Mutating an antibody Fv against a UPF0033 domain-containing protein

Target, a UPF0033 domain-containing protein from Pseudomonadota: MSDNEQDISVIGSSCPVPLIKLSQAVAEMAQGETLTITGDDPIFEVGVRDFCEANGHEILDVKVHAGGRIEIHIKV

Starting Fv: VH: EVQLQQPGPVLVKPGASVRMSCKASGYTFTHYAMNWVKQSHGKSLEWIGIINSRSGVTKYNQKFKGKATLTVDTSSSTAYMELNSLTSEDSAVYYCTRAHFGYRFSIEMDYWGQGTSVTVSS VL: DVVLTQTPLSLPVNIGDQASISCKSTKSLVASGGIINLDWYLQKPGQSPQLLIYLVSTRASGVPDRFSGSGSGTDFTLKISRVEAEDLGVYYCFQNSGGRTFGSGTKLEIK

This is the structural model for those sequences.
């Protein structure tokens, strides 16, 4: 359903701004809900994985697109 | 203890390629990224590029696109950089350095290898 | 890309002196949310660079409190309250808000 997904873009953002936005979004979500976050730097994925491991969230998929855009699908 | 082991000095001829290694230990290699940095003799540091150690996704300084190629071998916890078409301008010390990223902080270069000195001799 | 200019290029000191190193950027380093990713590195003679300060003012693990960082916008400063022999070497600032670039370097050396 449209209300159970979030889609966050942090393209062009410097660390740690992407993880701040991810943390804020997750704080509003129930366990088992999903979101997608998109960034454009290889270190962004490192940070998202670190955040998910530290907080017990699951990475469902990581897609790398042309131009280095990285799309990460997470289950809270 | 985090360690990044790089080979000792190499001497190469103009026009050749060189591939240098960066063997990581003391941490989970696939949970980090690896930066590469050039230091010309007596000059400031230049960032070459970054590679995600899990996915192999790269980003390069535009100056080094076509010159440098970054790869990883996760089975050996080793990052590699290849420099092609070498000229005397490529003579430098090359560092690998780990990109640490915590929840609120990015530390782009928390541990450094000892550097590999490349000398391109005409 | 953002250019970082450090002054002075060479800073002769006596042991025990206070030292102050400037790093100026061509563009503001303030990111969304007020975050500033400016780091300081020290390269001691014959060694690789090592992290001293990140996020302008946060000391890396094991770095003595005689090192402090400050600044905002385009102007940043690294201070050493009392220089010790182990502090000698070249200091670099680094930013990742517009490309990933290092400052020009400041050599801290004995008078």
């Amino acid at each position: 359903m449209s209300d159970n997904e979030q889609d966050i873009s942090v393209i062009g953002s410097s660390c740690p701004v992407p993880l701040i936005k991810l943390s804020q979004a997750v704080a509003e979500m129930a366990q088992g809900e999903t979101l997608t976050i998109t960034g454009d730097d290889p270190i962004f994925e490192v940070g998202v994985r670190d955040f998910c491991e530290a907080n017990g969230h699951e990475i469902l998929d990581v897609k790398v697109h042309a131009g280095g855009r990285i799309e990460i699908h997470i289950k809270v | 203890e985090v360690q990044l082991q790089q080979p000792g000095p190499v001497l190469v001829k103009p026009g050749a390629s060189v591939r240098m290694s960066c063997k990581a230990s003391g941490y989970t290699f696939t949970h980090y990224a690896m930066n590469w940095v050039k230091q010309s003799h007596g000059k400031s540091l230049e960032w070459i590029g970054i590679i995600n150690s899990r996915s192999g996704v790269t980003k390069y300084n535009q100056k080094f696109k076509g010159k440098a190629t970054l790869t990883v071998d996760t089975s050996s916890s080793t990052a590699y950089m290849e420099l092609n078409s070498l000229t005397s301008e490529d003579s430098a010390v090359y560092y690998c350095t780990r990109a640490h990223f915590g929840y609120r902080f990015s530390i782009e270069m928390d541990y450094w290898g000892q550097g590999t000195s490349v000398t391109v001799s005409s | 890309d953002v250019v970082l200019t450090q002054t002075p290029l060479s800073l002769p000191v006596n042991i025990g002196d206070q030292a102050s190193i400037s790093c100026k950027s061509t563009k503001s380093l303030v990111a969304s949310g007020g975050i500033i990713n400016l780091d300081w590195y020290l390269q001691k003679p014959g060694q690789s660079p090592q992290l001293l300060i990140y996020l302008v003012s946060t000391r890396a693990s094991g770095v003595p409190d005689r090192f402090s960082g400050s600044g905002s916008g385009t102007d940043f400063t690294l201070k050493i309250s009392r220089v010790e022999a182990e502090d000698l070497g070249v200091y670099y600032c680094f930013q990742n808000s517009g490309g990933r670039t290092f400052g020009s370097g400041t050599k801290l050396e004995i008078k």

The site spans two stretches of the target, roughly S14 to Q24 and D40 to F51, each a loop leading into a helix. Nonpolar residues such as P16, V17, P42 and I43 share it with the charged D41, E45 and R49. Antibody residues always carry VH or VL, and unprefixed residues belong to the target. Numbering is sequential along each chain. All structures and outcomes here are predictions from a structural model, plausible but not verified by measurement.

The starting Fv is the first working design. Each candidate is built on the working design and compared with it.

Candidate 1 combines VH F105W in CDR-H3 with VL N37M in CDR-L1 and ranks about the same. Neither aromatic residue at VH 105 holds a steady target contact. VL M37 trades the asparagine's hydrogen bond to the C15 backbone for packing against C15. Elsewhere, contacts with I70, P16 and S14 appear, while VH N52 loses its hydrogen bond to E45 and VL S32 leaves V17. These changes may cancel out, and neither mutation is kept.

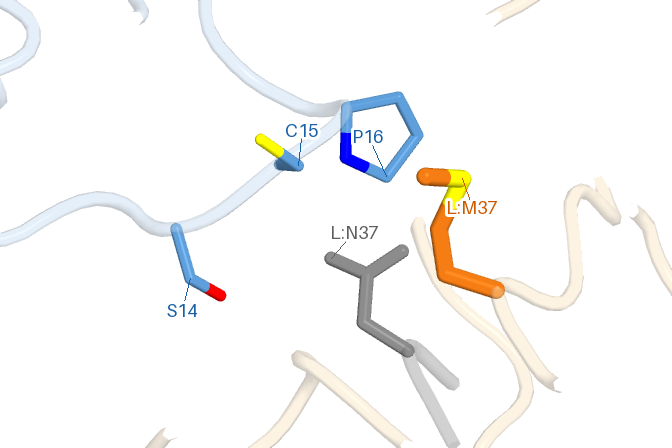
VL N37M beside S14, C15 and P16, with the old side chain gray, the new one orange and target residues blue. These views use one predicted model apiece and draw its polar contacts as dashes; the description keeps to bonds found in a majority of the models.

Candidate 2, VH R54W in CDR-H2, is predicted to destabilize the complex. The arginine lies against R49, an apparently awkward pairing of positive charges. Tryptophan removes that repulsion, yet the model can no longer place the Fv confidently. The arginine may contribute more than its charge costs, and it stays.

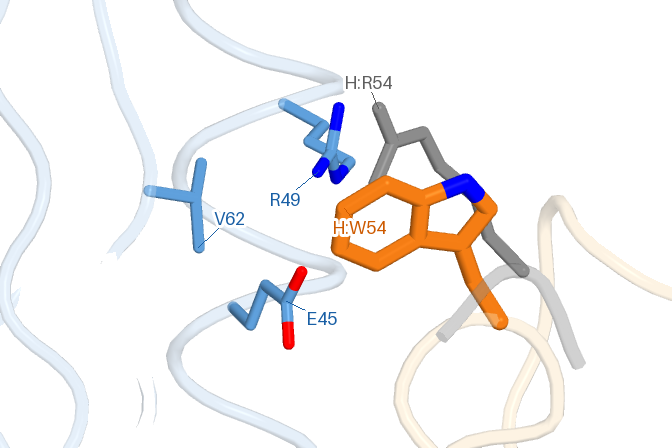
VH R54W with target E45, R49 and V62.

Candidate 3 carries VH F105Y, VL N37H and, in CDR-L3, VL R100K, and it underperforms in silico. Beforehand, VL N37 bonds to the C15 backbone, VL R100 forms a salt bridge with D41, and VH F105 has no lasting contact. Lysine keeps the charge but lacks arginine's reach and forked hydrogen-bonding group. That could matter, but the new pose is uncertain and no single mutation can be blamed. All three are dropped.

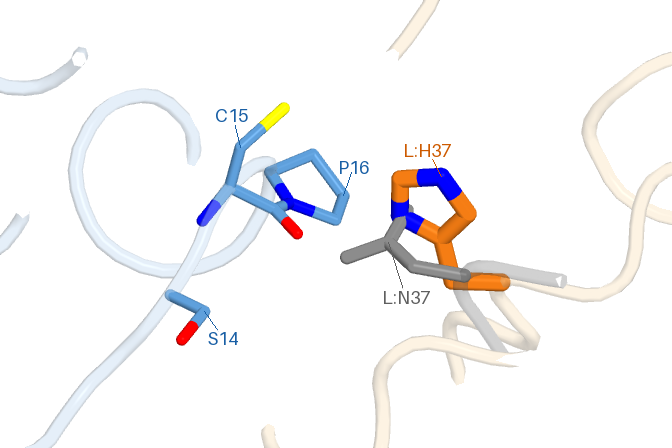
VL N37H with target S14, C15 and P16.

With VH T58S, VH S106G and VL N96K, candidate 4 ranks worse. In the working design VH S106 rests against C15, while VH T58 and VL N96 only graze P42 and S14, respectively. Glycine could loosen CDR-H3, and lysine brings length and charge near S14, but without a reliable pose these remain guesses. The set is discarded.

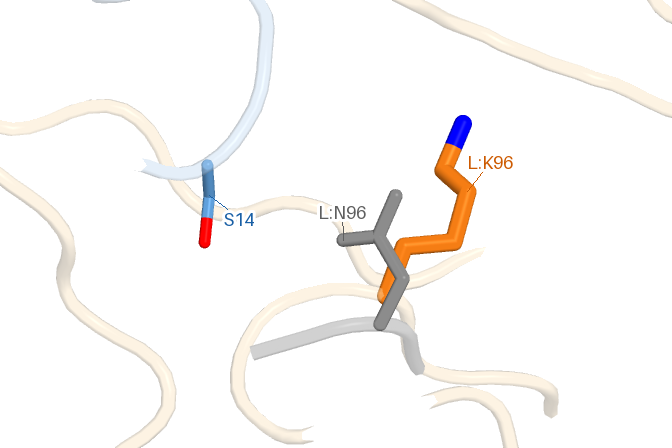
VL N96K near target S14, with the variant superimposed on the earlier design's pose.

Candidate 5 pairs VH R54E with VH A99F and is expected to reduce affinity. Glutamate looks like a natural partner for R49, but it would also sit near the negative E45. VH A99 fits against I43, where a phenyl ring may find little room. Either could contribute, as the model settles on no dependable arrangement. Both original residues stay.

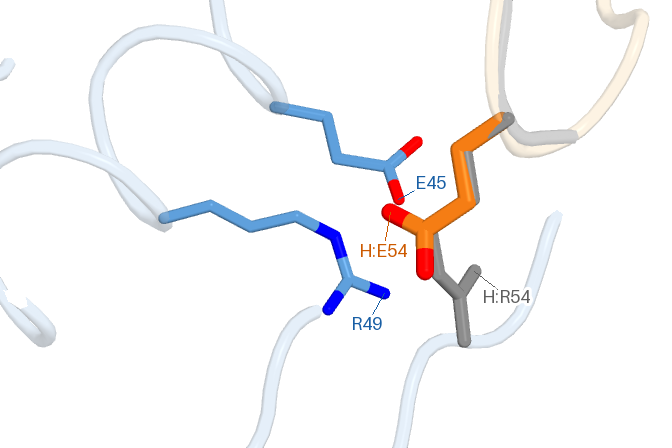
VH R54E near target E45 and R49, with the variant superimposed on the earlier design's pose.

VH A33I in CDR-H1, candidate 6, is predicted to weaken binding. The alanine just brushes V46, so a larger nonpolar side chain might seem able to add packing. Instead the placement of the Fv becomes uncertain, perhaps because a branched residue crowds this spot. Alanine is retained.

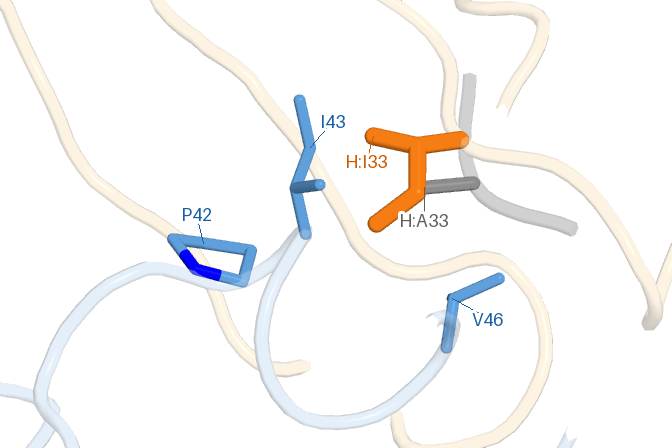
VH A33I with target P42, I43 and V46.

Candidate 7, VL N37P, performs about as well as the working design in silico. Proline gives up the hydrogen bond to the C15 backbone and makes no steady contact of its own, while VH V57 picks up I70. That hydrogen bond therefore seems dispensable. With no clear gain, the mutation is left out.

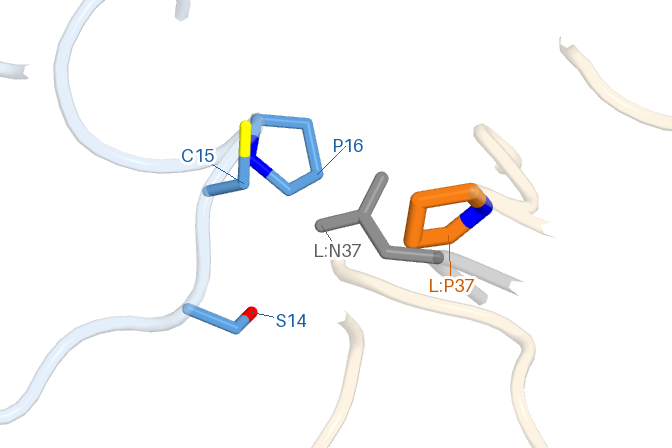
VL N37P with target S14, C15 and P16.

Candidate 8 joins VH R54K to VH S106P and ranks worse. The original residues lie against R49 and C15, respectively, and their replacements cannot be positioned with confidence. Lysine preserves the positive charge, so either charge alone is insufficient or proline constrains CDR-H3 unfavorably, or possibly both. Neither is adopted.

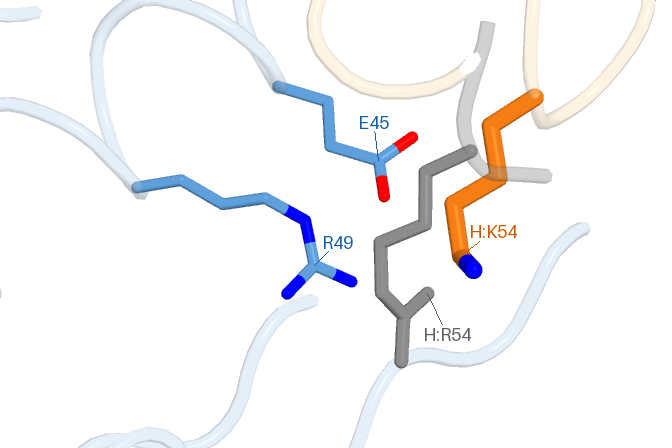
VH R54K with target E45 and R49.

Candidate 9, VH S55N in CDR-H2, is predicted to strengthen binding. Serine scarcely reaches E45, whereas asparagine forms a hydrogen bond with it. The longer side chain probably brings a donor within range of the carboxylate. VH V57 also gains contact with G68, and VL S32 eases away from V17. VH S55N enters the working design.

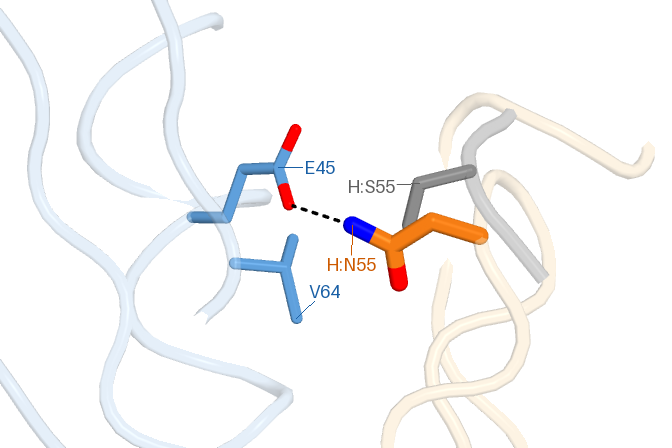
VH S55N with target E45 and V64.

VL S32F in CDR-L1, candidate 10, leaves the ranking essentially unchanged. Serine skims V17 and I20, while phenylalanine spreads over V17, I20, K21 and Q24 on one face of the helix. The contacts do not explain why this broader packing brings no benefit. The mutation is not carried forward.

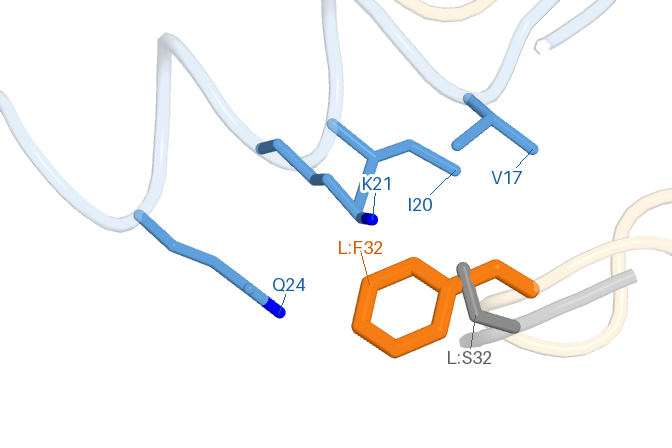
VL S32F with target V17, I20, K21 and Q24.

Candidate 11 is VL N37M alone, and predicted binding stays about level. Methionine lies against C15 and P16 in place of the hydrogen bond to the C15 backbone. Since asparagine, methionine and proline rank alike, this position appears fairly tolerant. The working design keeps VL N37.

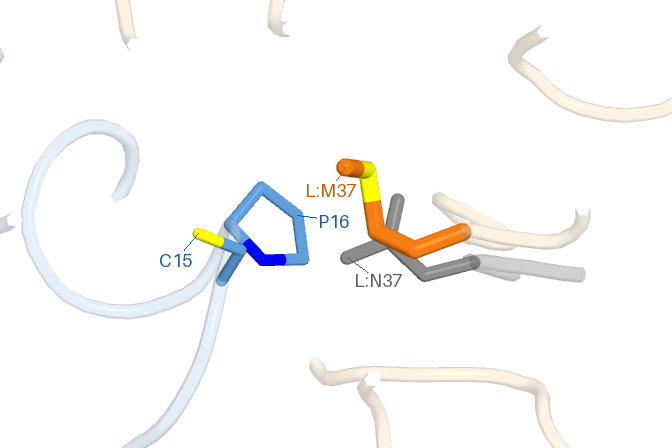
VL N37M with target C15 and P16.

Candidate 12, VH R54N, underperforms in silico. A small neutral amide replaces the arginine next to R49, and the modelled pose again becomes unreliable. Both a bulky and a small uncharged replacement have now ranked worse on their own, suggesting that arginine's length and charge are useful here, possibly because E45 is close. VH R54 remains.

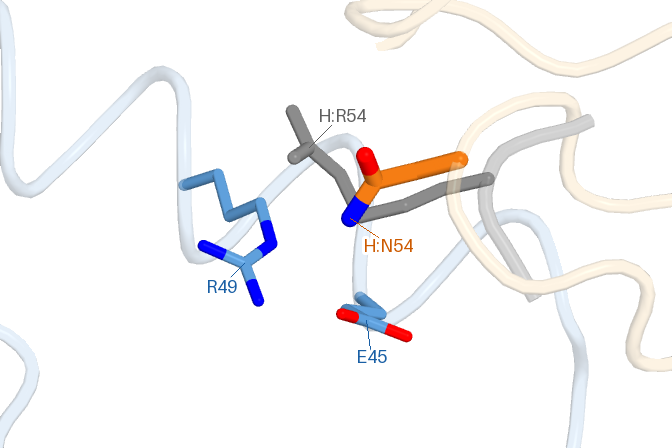
VH R54N with target E45 and R49.

Candidate 13 introduces VH F101V and VH Y103P in CDR-H3 and ranks far better. VH F101 touches C15, P16, L19, I43 and G47, of which valine keeps C15 and I43. In the working design VH Y103 hydrogen-bonds to S23, makes a backbone hydrogen bond with D50 and leans on F51. Proline only grazes P16, L19, I20 and F51. Elsewhere, VH S106 gains packing on C15 and VL I35 on V17, while VH N52 loses its hold on P42 and VH V57 leaves G68.

Thinner contacts do not by themselves explain so large a gain. Removing two aromatic rings may relieve crowding, and proline may steady the loop, but the two effects cannot be separated. Both mutations join the working design.

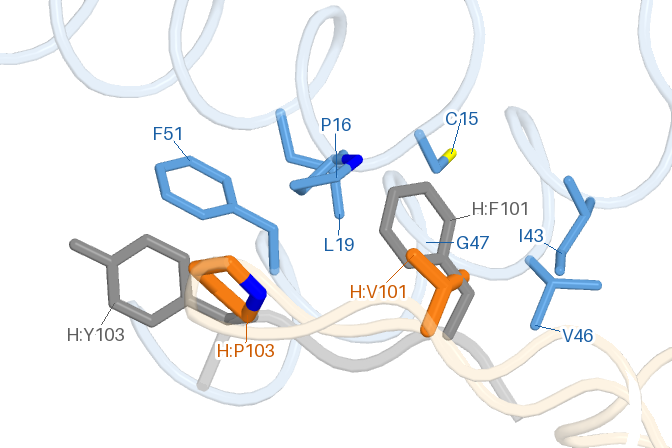
VH F101V and VH Y103P with target C15, P16, L19, I43, V46, G47 and F51.

VL G33L in CDR-L1, candidate 14, is expected to enhance affinity. Glycine has no steady contact with the target, but leucine reaches I20, and VH I50 also gains contact with I43. Covering a nonpolar residue on the helix is a likely source of the benefit. The mutation is kept.

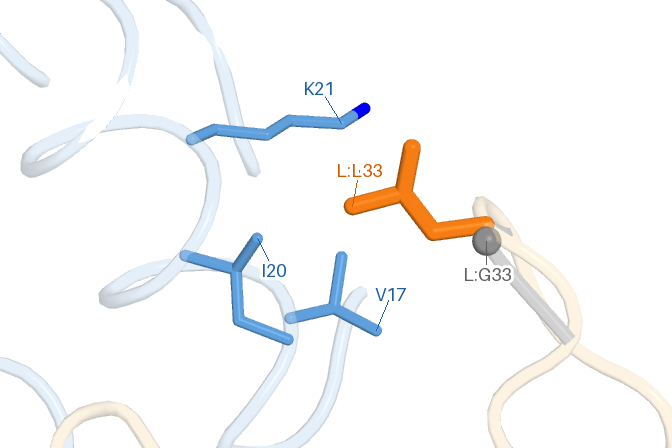
VL G33L with target V17, I20 and K21.

Candidate 15 combines VH V57I, VL S32P and VL L33F and is predicted to stabilize the complex. VH I57 keeps the contact with V64 and adds P42. VL P32 exchanges the hydrogen bond that serine now makes to K21 for packing on V17. VL F33 extends beyond I20 to V17, K21 and Q24. In addition, VH V101 meets V46 and VH R104 meets I20, while VH I50 leaves I43 and VH S106 loses a hydrogen bond to the C15 backbone. Wider nonpolar coverage plausibly accounts for the gain, though the credit belongs to the set. All three are carried forward.

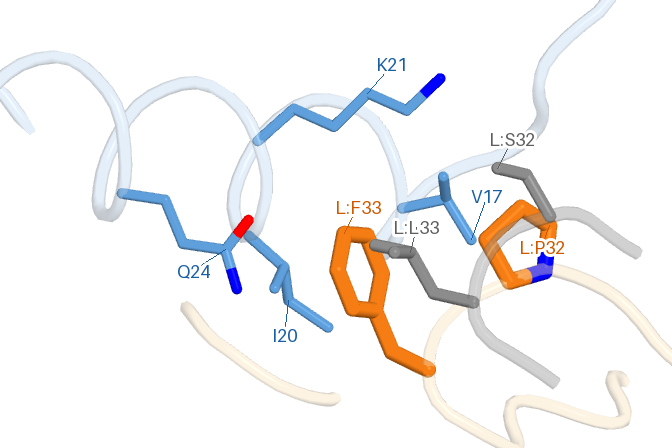
VL L33F and VL S32P with target V17, I20, K21 and Q24.

Candidate 16, VL R100G, is predicted to weaken binding greatly. The salt bridge with D41 disappears, glycine offers no contact in return, and the Fv shifts on the target. Packing is lost between VH K59 and D41, VH A99 and I43, and VH I57 and V64. New contacts with P42, G68 and L19 do not compensate. The arginine appears to anchor the orientation of the Fv, and it is retained.

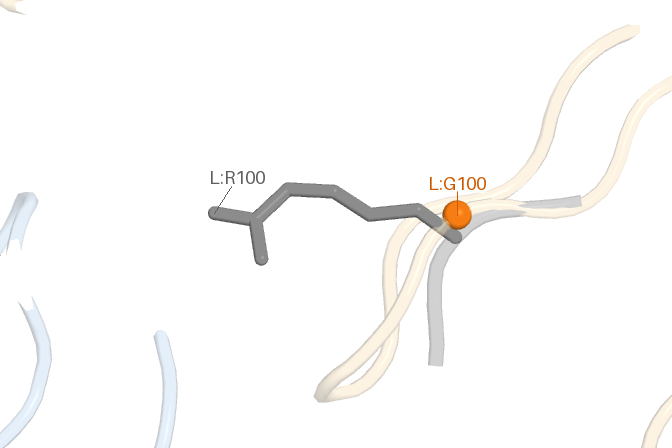
VL R100G, with the old binder superimposed on the new pose and no target residue near enough to be drawn.

The best design overall is candidate 15, which ranks far better than the start and has a confidently predicted interface. It carries VH S55N, VH V57I, VH F101V, VH Y103P, VL S32P and VL G33F.

Final Fv: VH: EVQLQQPGPVLVKPGASVRMSCKASGYTFTHYAMNWVKQSHGKSLEWIGIINSRNGITKYNQKFKGKATLTVDTSSSTAYMELNSLTSEDSAVYYCTRAHVGPRFSIEMDYWGQGTSVTVSS VL: DVVLTQTPLSLPVNIGDQASISCKSTKSLVAPFGIINLDWYLQKPGQSPQLLIYLVSTRASGVPDRFSGSGSGTDFTLKISRVEAEDLGVYYCFQNSGGRTFGSGTKLEIK

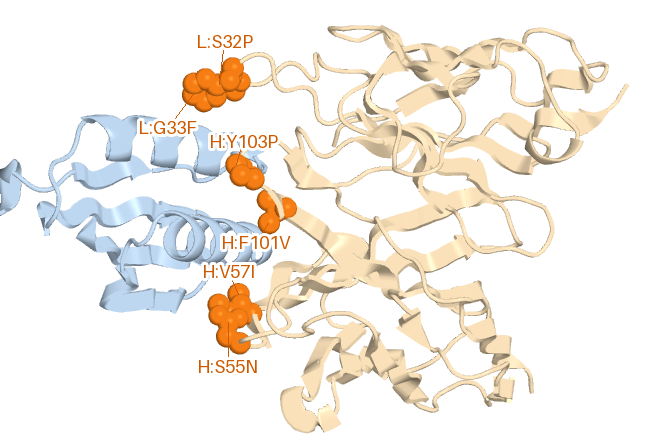
The whole final complex, with the target pale blue, the binder pale orange and side chains that differ from the start as orange spheres.

Against this target, the predictions favor positive charges and hydrogen-bond donors facing the acidic residues. VL R100 and VH K59 form salt bridges with D41. In the final model E45 takes hydrogen bonds from VH N52 and VH N55 and a salt bridge from VH R54, which may explain why arginine is preferred there despite R49.

On the nonpolar surfaces, they favor a sizable hydrophobic residue at VL 33, flanked by VL P32 and VL I35 over V17 and I20, with VH I50 and VH I57 against P42. In CDR-H3 they prefer the compact pair VH V101 and VH P103 to the original aromatics, alongside the small VH A99 and VH S106.

The predictions argue against removing the VL R100 side chain, replacing VH R54 merely to escape a like charge, or enlarging VH A33 to isoleucine. Extra packing from methionine at VL 37 or phenylalanine at VL 32 brings no clear predicted gain, so a larger contact surface alone is a poor guide.